Holotrichia OBP4 and a nanobody: a residue-by-residue review of the interface

The target is OBP4, an odorant binding protein from the beetle Holotrichia; proteins of this family are small, soluble carriers of odor molecules in insects. The sequence used here may be one domain of it. Everything below, structures and binding effects alike, is computed; nothing has been measured.

Target sequence, OBP4: MTMFLYFLIVNIFLVETTQGAMTNAQIEATQRMIRRTCKSKMKITSDDELDGMLNGKWDNLSPATLCYLHCCVKMIKMVTGDGHVDYDSNVKQINNLPEPKRHPLTDSLNNCKDAGKSLTDKCEIAHEICKCFYFSNPGAYIIP

The binder is a nanobody, a single antibody domain of 112 residues. Numbering runs sequentially along each chain, not by an antibody scheme.

Starting nanobody: EVQLVESGGGLVQAGGSLRLSCVASGIIDDSYALAWYRQPPGNERDWVATIYRSDTYYADSVKGRFTVSRDNAKNTLYLQMNSLEPEDTATYYCWDPLRKIWGQGTLVTVSS

Backbone model:
Amino acid sequence: MTMFLYFLIVNIFLVETTQGAMTNAQIEATQRMIRRTCKSKMKITSDDELDGMLNGKWDNLSPATLCYLHCCVKMIKMVTGDGHVDYDSNVKQINNLPEPKRHPLTDSLNNCKDAGKSLTDKCEIAHEICKCFYFSNPGAYIIP
Amino acid sequence: EVQLVESGGGLVQAGGSLRLSCVASGIIDDSYALAWYRQPPGNERDWVATIYRSDTYYADSVKGRFTVSRDNAKNTLYLQMNSLEPEDTATYYCWDPLRKIWGQGTLVTVSS
């Protein structure tokens, strides 16, 4: 019993010290949680448009899917309260990712920092942000 | 099955120009995104440029020097590379994100 509690406490501290950089498994688990949460919030029952975006299909998306994207970028802390790119917050979030992902996503951020800048609807802004990140580097795109 | 074949690579002096081509064996049109990546010797593949419909996207390191375009009648993606620098030395690949296929690559070497 005592030895078991000691191992649990030590393991908890080790996990806390490694949480400064997420593992790929933690990223995937977070992506699944975000998708589930934002689908439920937007009352989306089909993955067709969501999976289509991951395969490069960004035209003719439903309004619910645009607001799903806003939900996602808000949860990841990519946007300010008005829905535009939050550059400093993006830098912080990228720095929590594994090293191989940082450079590609930083390039995408620099390319996309003004995406949707002339728009005011948060869901339409999110669409432009995510589309820009996707096409700036489809292989590095991480928004679920 | 669609295949992508790059060509146009070669040896060029710094400041020079090259035009790369990527020919698809299947139909490509404006509804498909196509991208250029490059892999410097001993390094990871880096994104270079993407074309989707009339929109083009460029990595900061190539902006103003490289131009991506396509000719749908020829099923061909192009990369015009101007003002080449030694840091542009890499194997260049085209990528189809819908079909998740890479071309075989074409080597560009930029000498000082």
């Amino acid at each position: 019993m005592t030895m078991f509690l000691y191992f649990l406490i030590v393991n908890i501290f080790l996990v806390e010290t490694t949480q400064g950089a997420m593992t790929n498994a933690q990223i995937e688990a977070t992506q699944r949680m975000i998708r589930r949460t934002c689908k439920s919030k937007m009352k989306i029952t089909s993955d067709d448009e969501l999976d289509g975006m991951l395969n490069g299909k960004w035209d003719n998306l439903s309004p619910a899917t645009l607001c799903y994207l806003h939900c996602c970028v808000k949860m990841i802390k990519m946007v300010t309260g008005d829905g535009h790119v939050d550059y400093d917050s993006n830098v912080k979030q990228i720095n929590n990712l594994p090293e191989p992902k940082r450079h590609p996503l930083t390039d995408s951020l620099n390319n996309c920092k003004d995406a949707g800048k002339s728009l005011t609807d948060k869901c339409e802004i999110a669409h432009e942000i995510c589309k820009c990140f996707y096409f700036s580097n489809p292989g590095a795109y991480i928004i679920p | 099955e669609v295949q992508l074949v790059e060509s146009g690579g070669g040896l060029v002096q710094a400041g020079g120009s090259l035009r790369l081509s990527c020919v698809a064996s299947g139909i490509i049109d404006d509804s498909y995104a196509l991208a250029w990546y490059r892999q410097p010797p001993g390094n990871e593949r880096d994104w270079v440029a993407t074309i989707y419909r009339s929109d083009t996207y460029y990595a900061d390191s190539v902006k103003g020097r490289f131009t991506v375009s396509r000719d749908n009648a020829k099923n061909t993606l192009y990369l015009q590379m101007n003002s080449l620098e030694p840091e542009d030395t890499a194997t260049y690949y085209c990528w189809d994100p819908l079909r998740k296929i890479w071309g075989q690559g074409t080597l560009v070497t930029v000498s000082s």

The site on the target combines helical residues (Leu54, Asn55, Asp107, Asn110, Asn111, Cys132, Tyr134, Phe135, Ser136, Pro138, Gly139) with loop residues (Gly56, Lys57, Asp59, Asn137). It offers an aromatic patch around Phe135, a run of polar groups, and charges of both signs. In the starting model, binder residues Ala33, Thr50, Tyr52 and Tyr57 lie against target Phe135. Binder Arg53 pairs with target Asp59, framework residues Tyr37 and Trp47 reach the stretch from Ser136 to Gly139, and the CDR3 residues Pro97, Leu98 and Lys100 meet Pro138 and Asn55. Each mutant below is compared with the working design, which at first is this starting nanobody.

Binding to the target is what is examined for the mutant with Thr50 to Leu and Tyr57 to Phe, and the predicted result is a large loss. Both residues sit in CDR2. Thr50 hydrogen-bonds to the backbone of target Phe135 and rests on its ring, while Tyr57 covers target Cys132 and Phe135. The mutant's model has no trustworthy placement, so its new contacts cannot be read. Both replacements remove a hydroxyl, which may matter, but the pair cannot say which one does the harm. The working design stays as it is.

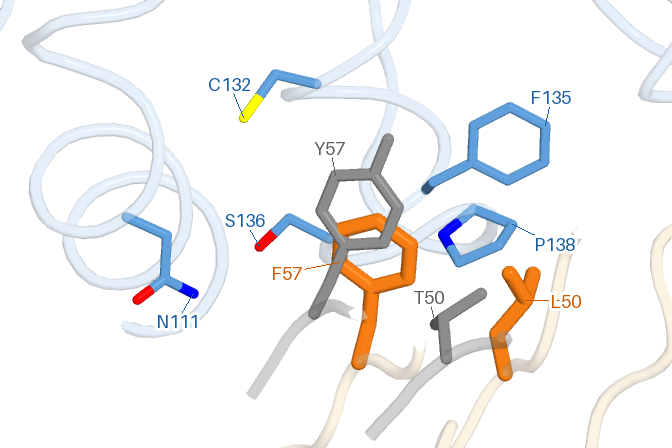
Thr50 to Leu and Tyr57 to Phe on the binder, old side chains gray and new ones orange, with target residues Asn111, Cys132, Phe135, Ser136 and Pro138 in blue. Each close-up shows one of several predicted models, with close polar atoms joined by dashes; the text counts only contacts that most of the models share.

As a result of Tyr52 to Pro with Tyr58 to Thr, predicted affinity decreases sharply. In the working design, CDR2 residue Tyr52 hydrogen-bonds to target Asp59 and also lies against Phe135; Tyr58, in the same loop, only grazes target Asn111. Again the model gives no reliable pose. Proline is rigid and has neither an aromatic ring nor a polar side chain, so it probably replaces Tyr52 poorly, though the share owed to Tyr58 is unknown. Neither replacement is kept.

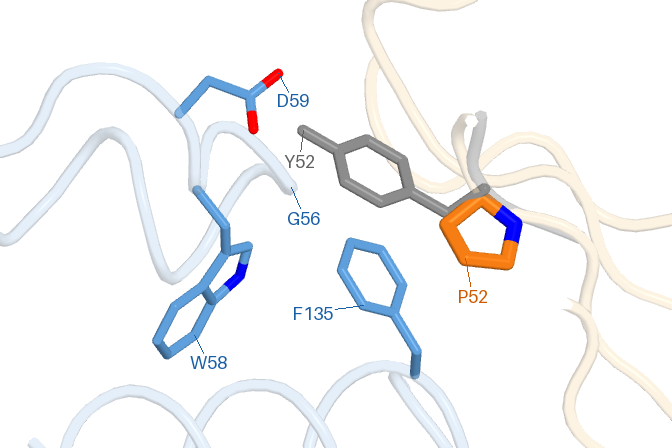
Tyr52 to Pro, laid onto the earlier design's pose, near target residues Gly56, Trp58, Asp59 and Phe135.

Predicted binding after Thr50 to Lys is much weaker. This replacement stands alone, at the CDR2 position that hydrogen-bonds to the backbone of target Phe135 and touches its ring. No dependable placement comes out of the model. A likely reason is that lysine is long and charged, where the working design has a small, neutral side chain against an aromatic one. Thr50 remains.

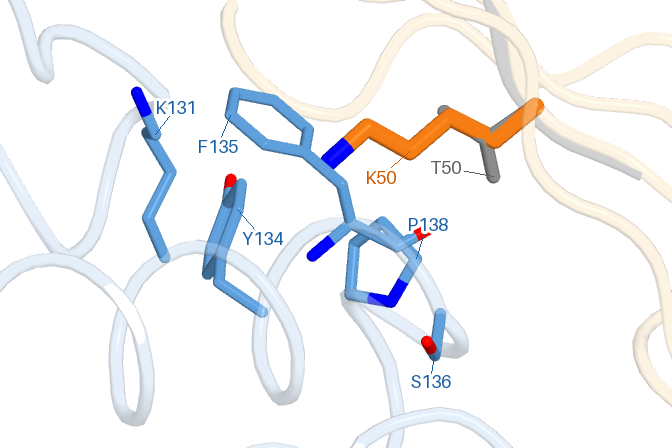
Thr50 to Lys, laid onto the earlier design's pose, near target residues Lys131, Tyr134, Phe135, Ser136 and Pro138.

A note on Tyr52 to Phe: predicted binding goes down. The two side chains differ only by a hydroxyl. Phe52 still lies against target Phe135, but the hydrogen bond and the packing on target Asp59 are gone, and neighboring Arg53 no longer packs on Asp59 either. The plausible reading is that phenylalanine gives up a polar contact and puts nothing polar in its place. Tyr52 stays in the working design.

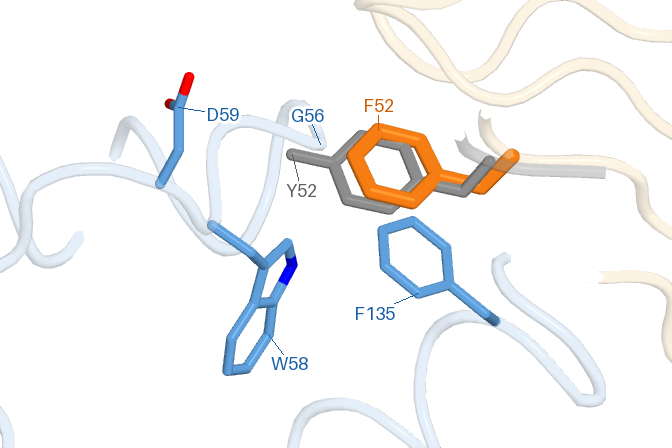
Tyr52 to Phe, near target residues Gly56, Trp58, Asp59 and Phe135.

The binder with Tyr52 to Glu is predicted to match the working design. Glu52 keeps contact with target Phe135 and forms a salt bridge with target Lys131, but it also places a negative charge near target Asp59. Around it, Tyr57 gains contact with Ser136, Asp60 a hydrogen bond to Asn110, and Leu98 contact with Lys57, while Tyr37 loses its packing on Asn137 and Arg53 its packing on Asp59. The attraction and the repulsion may roughly cancel. The replacement is not carried forward.

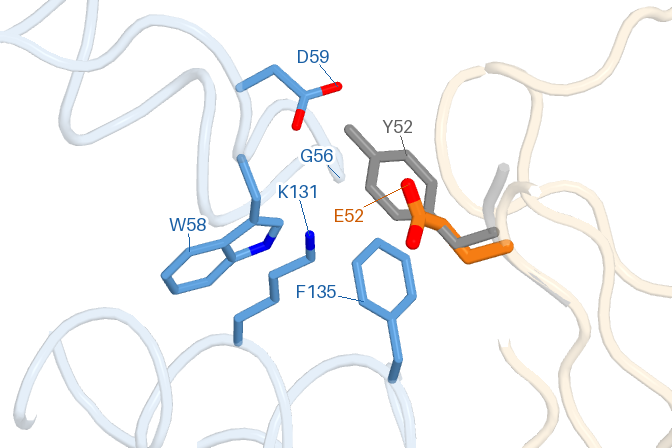
Tyr52 to Glu, near target residues Gly56, Trp58, Asp59, Lys131 and Phe135.

Binding to the target is what is examined for the Pro97 to Ile mutant, and the predicted result is parity with the working design. Pro97, in CDR3, rests on target Pro138. Ile97 spreads further, over Tyr134, Phe135 and Pro138, and Tyr57 and Asp60 pick up contacts with Ser136 and Asp107. Against that, Tyr37 loses packing on Asn137 and Arg53 loses packing on Asp59. The wider greasy contact seems to be offset by these losses. Pro97 is retained.

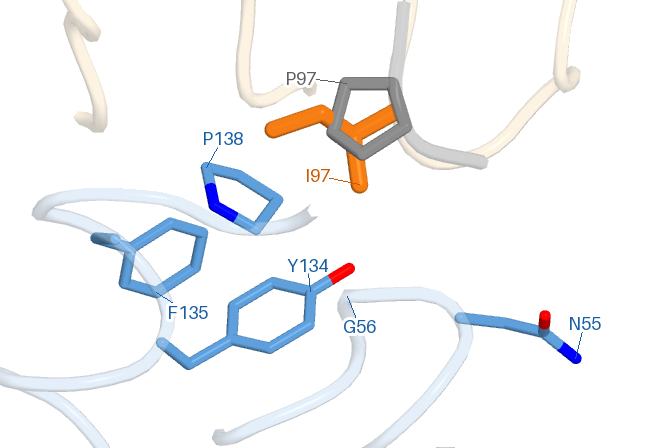
Pro97 to Ile, near target residues Asn55, Gly56, Tyr134, Phe135 and Pro138.

As a result of Tyr32 to Thr with Tyr52 to His, predicted affinity increases. Position 32, in CDR1, has no steady contact with the target before or after. His52 keeps its place against target Phe135 but loses the hydrogen bond to Asp59. On listed contacts alone it resembles the weaker Phe52, so the contacts do not explain the gain. Histidine does stay both aromatic and polar, which may help, but the two replacements came together and neither can claim the credit. Both enter the working design.

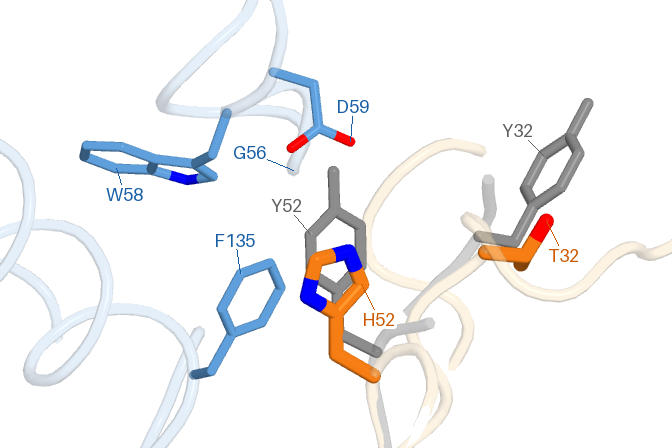
Tyr32 to Thr and Tyr52 to His, near target residues Gly56, Trp58, Asp59 and Phe135.

Predicted binding after Leu98 to Phe is about the same. Leu98, in CDR3, packs on target Asn55; Phe98 covers Asn55 and reaches Lys57 as well. The added surface is greasy, while these two target residues are polar and charged, which may be why more contact buys nothing visible. Leu98 stays for now.

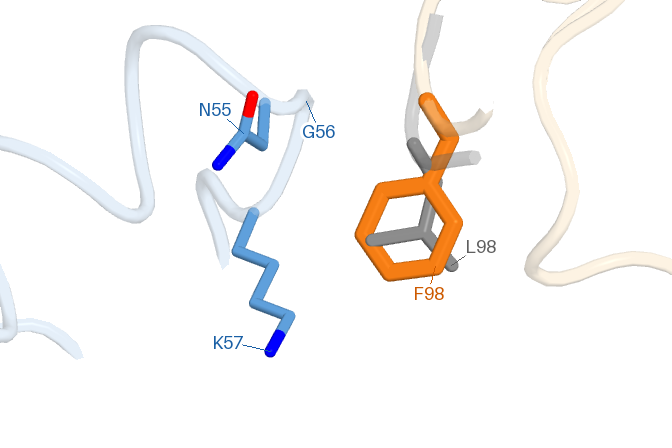
Leu98 to Phe, near target residues Asn55, Gly56 and Lys57.

A note on Leu98 to Glu: predicted binding goes up. The side chain trades its packing on target Asn55 for a salt bridge with target Lys57. A negative group facing a positive one suits this spot, and that is the likely source of the gain. Glu98 joins Thr32 and His52 in the working design.

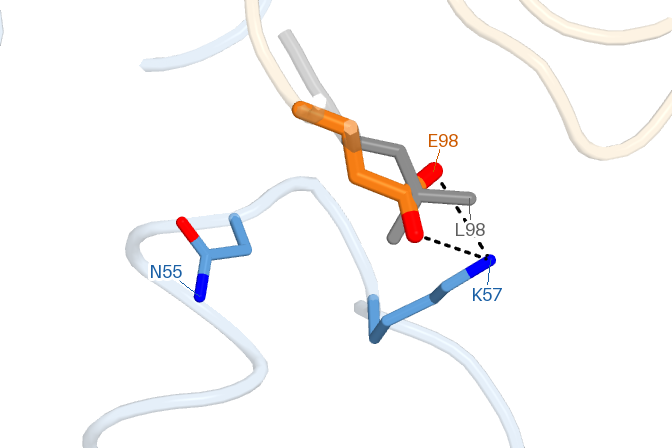
Leu98 to Glu, near target residues Asn55 and Lys57.

The binder with Thr50 to Lys, now tested on the updated background, is predicted to underperform the working design by a wide margin. Thr50 still holds its hydrogen bond to the backbone of Phe135 and its contact with the ring, and once more the lysine mutant yields no pose worth trusting. The changes at positions 32, 52 and 98 do not make room for a long, charged side chain here. Thr50 is kept.

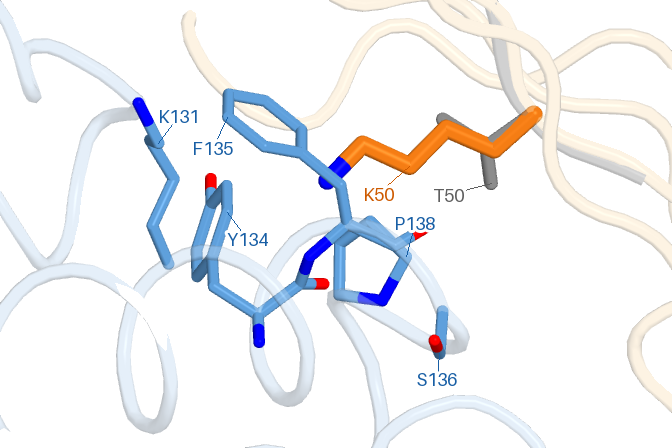
Thr50 to Lys in the updated design, laid onto the earlier pose, near target residues Lys131, Tyr134, Phe135, Ser136 and Pro138.

Binding to the target is what is examined for the Tyr57 to Ala mutant, and the predicted result is a large loss. Tyr57 packs on target Cys132, Phe135 and Ser136. Alanine is too small to cover that surface, which probably explains why the model no longer settles on a credible placement. Tyr57 remains.

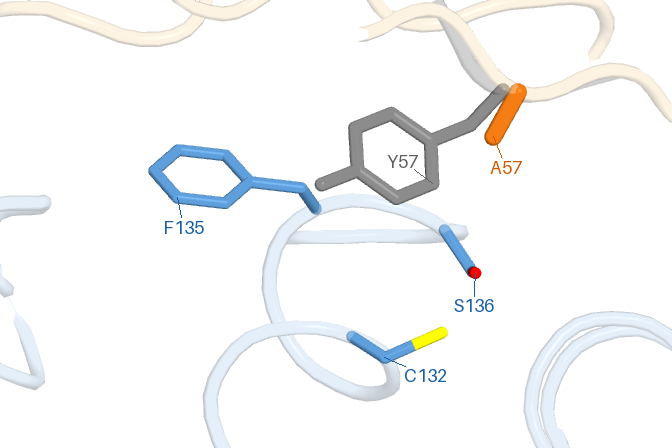
Tyr57 to Ala, laid onto the earlier design's pose, near target residues Cys132, Phe135 and Ser136.

As a result of Ala33 to Gly, predicted affinity increases. Position 33 is in CDR1, where alanine packs on target Phe135 and glycine scarcely reaches it. The one visible compensation is next door: Thr32 now rests on target Gly56. Glycine's small size may let the loop sit better, but the contacts alone do not settle the matter. Gly33 is carried forward.

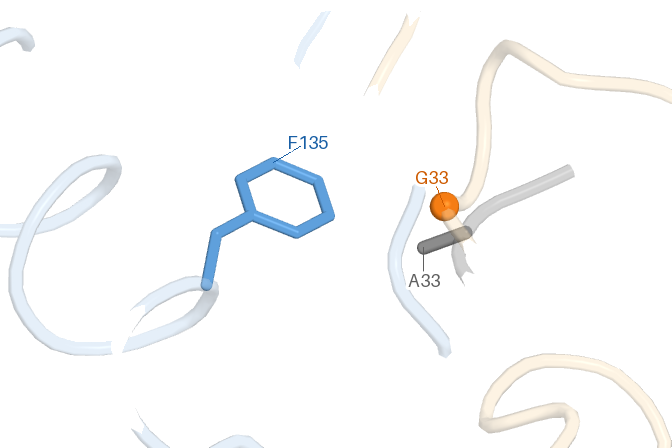
Ala33 to Gly, near target residue Phe135.

Predicted binding after Pro97 to Tyr with Glu98 to Ile is much weaker. Tyr97 lies over target Tyr134, Phe135 and Pro138, Ile98 touches Gly56 and Lys57, and Lys100 gains packing on Asn55. The costs are the salt bridge from Glu98 to Lys57, the contact of Thr32 with Gly56, and the hydrogen bonds of Tyr37 to Asn137 and to the backbone of Gly139. More greasy surface does not make up for lost polar contacts, it seems. The pair does not show which replacement weighs more, and neither is kept.

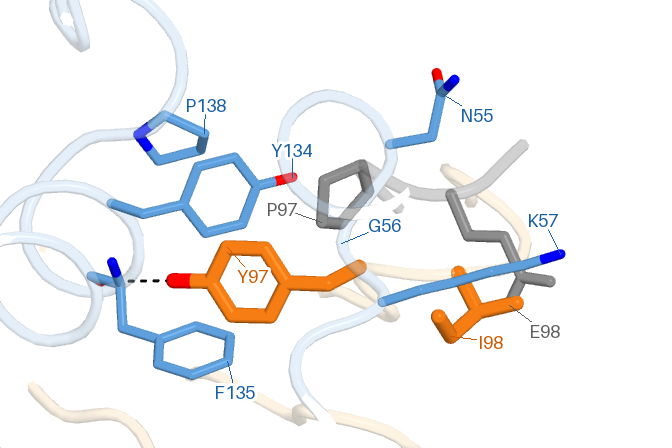
Pro97 to Tyr and Glu98 to Ile, near target residues Asn55, Gly56, Lys57, Tyr134, Phe135 and Pro138.

A note on Glu98 to Ile alone: predicted binding goes down. The salt bridge to target Lys57 disappears, Ile98 just brushes Asn55, and Asp60 loses its hydrogen bond to Asn110. An uncharged side chain cannot pair with the lysine, the likeliest reason for the drop. Glu98 stays.

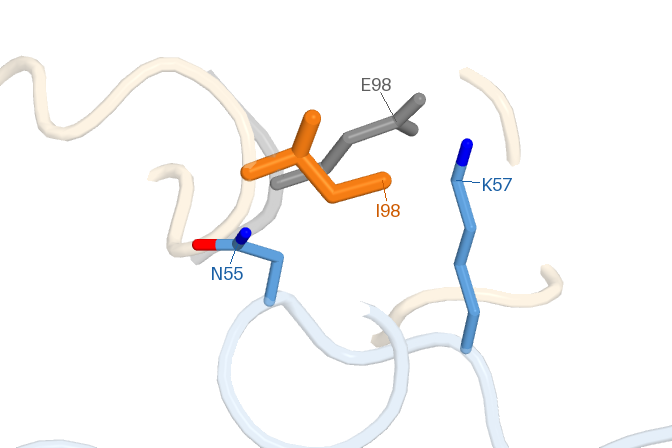
Glu98 to Ile, near target residues Asn55 and Lys57.

The binder with Pro97 to Tyr alone is predicted to underperform the working design by a wide margin. Yet Tyr97 packs on target Tyr134, Phe135 and Pro138 and hydrogen-bonds to the backbone of Phe135, where Pro97 made only light contact. Thr32 loses Gly56, and Tyr37 its hydrogen bond to the backbone of Gly139. These losses look small beside so large a drop, so the contacts explain it only in part; tyrosine's bulk may disturb its surroundings. Pro97 is retained.

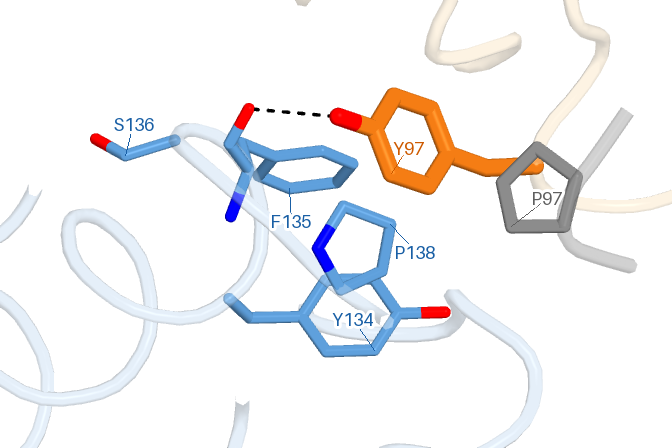
Pro97 to Tyr, near target residues Tyr134, Phe135, Ser136 and Pro138.

Binding to the target is what is examined for the Arg53 to Ser mutant, and the predicted result is a loss. Arg53, in CDR2, forms a salt bridge with target Asp59; Ser53 has no steady contact. Pro97 gains packing on Tyr134, while Thr32 leaves Gly56. The missing positive charge opposite an aspartate is the probable cause. Arg53 stays.

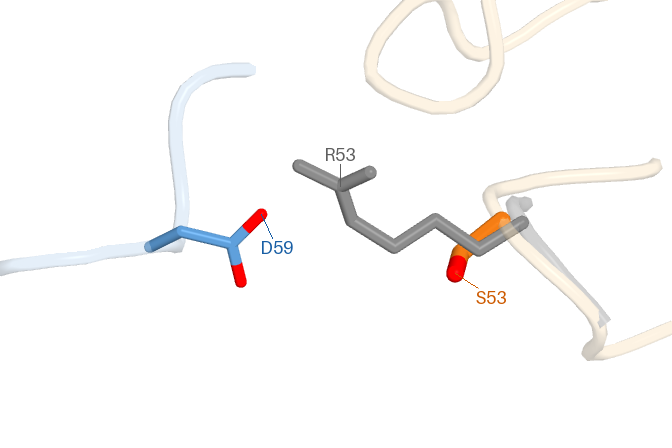
Arg53 to Ser, near target residue Asp59.

As a result of Tyr57 to Leu, predicted affinity decreases sharply. Tyr57 packs on target Cys132 and Phe135, and the leucine mutant has no placement that can be relied on. Leucine is greasy but not aromatic, so bulk without a ring appears insufficient here. Tyr57 is kept.

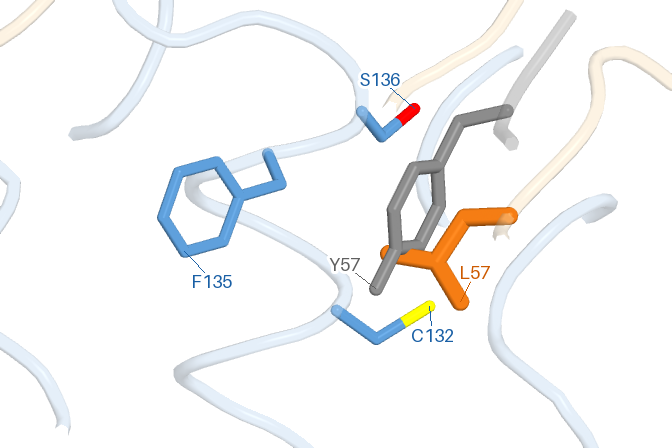
Tyr57 to Leu, near target residues Cys132, Phe135 and Ser136.

The best design overall is therefore the starting nanobody with Tyr32 to Thr, Ala33 to Gly, Tyr52 to His and Leu98 to Glu. It is predicted to bind far better than the start, and its modelled interface carries moderate confidence.

Best nanobody: EVQLVESGGGLVQAGGSLRLSCVASGIIDDSTGLAWYRQPPGNERDWVATIHRSDTYYADSVKGRFTVSRDNAKNTLYLQMNSLEPEDTATYYCWDPERKIWGQGTLVTVSS

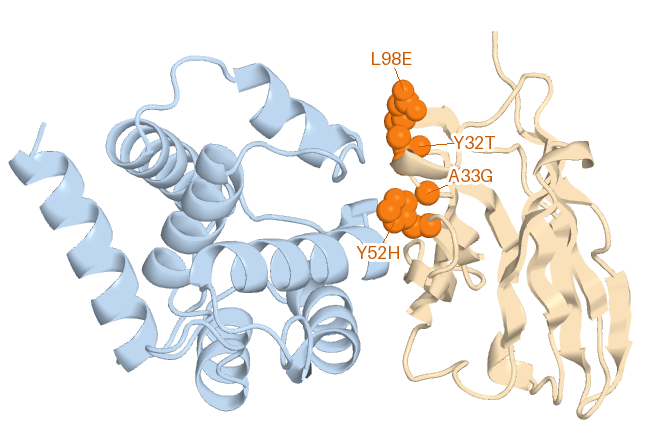
The whole modelled complex, target in pale blue and binder in pale orange, with the side chains that differ from the start as orange spheres.

What this target wants, as far as the predictions go, is a CDR2 that holds Phe135 and charges that answer its own. They favor threonine at binder position 50, small and able to hydrogen-bond to the Phe135 backbone; lysine fails there on two backgrounds, and leucine fails in a pair. They favor tyrosine at 57, since alanine and leucine each fail alone, while phenylalanine was seen only beside the leucine at 50. Position 52 tolerates more: histidine is in the best design, though it arrived with Thr32, glutamate is level with tyrosine, and phenylalanine is weaker.

For charge, the predictions favor arginine at 53 facing Asp59 and glutamate at 98 facing Lys57, where greasy side chains do no better than level with the original leucine. Glycine suits 33. Proline at 97 is the safe choice: isoleucine only matched it, in the starting background, and tyrosine cost a great deal despite touching more of the target. The unaltered Tyr37, Trp47, Lys63 and Lys100 also make polar contacts in the final model, but their own importance is untested. The things to avoid are a long charged side chain at 50, the loss of the ring at 57, and judging a replacement by added contact alone.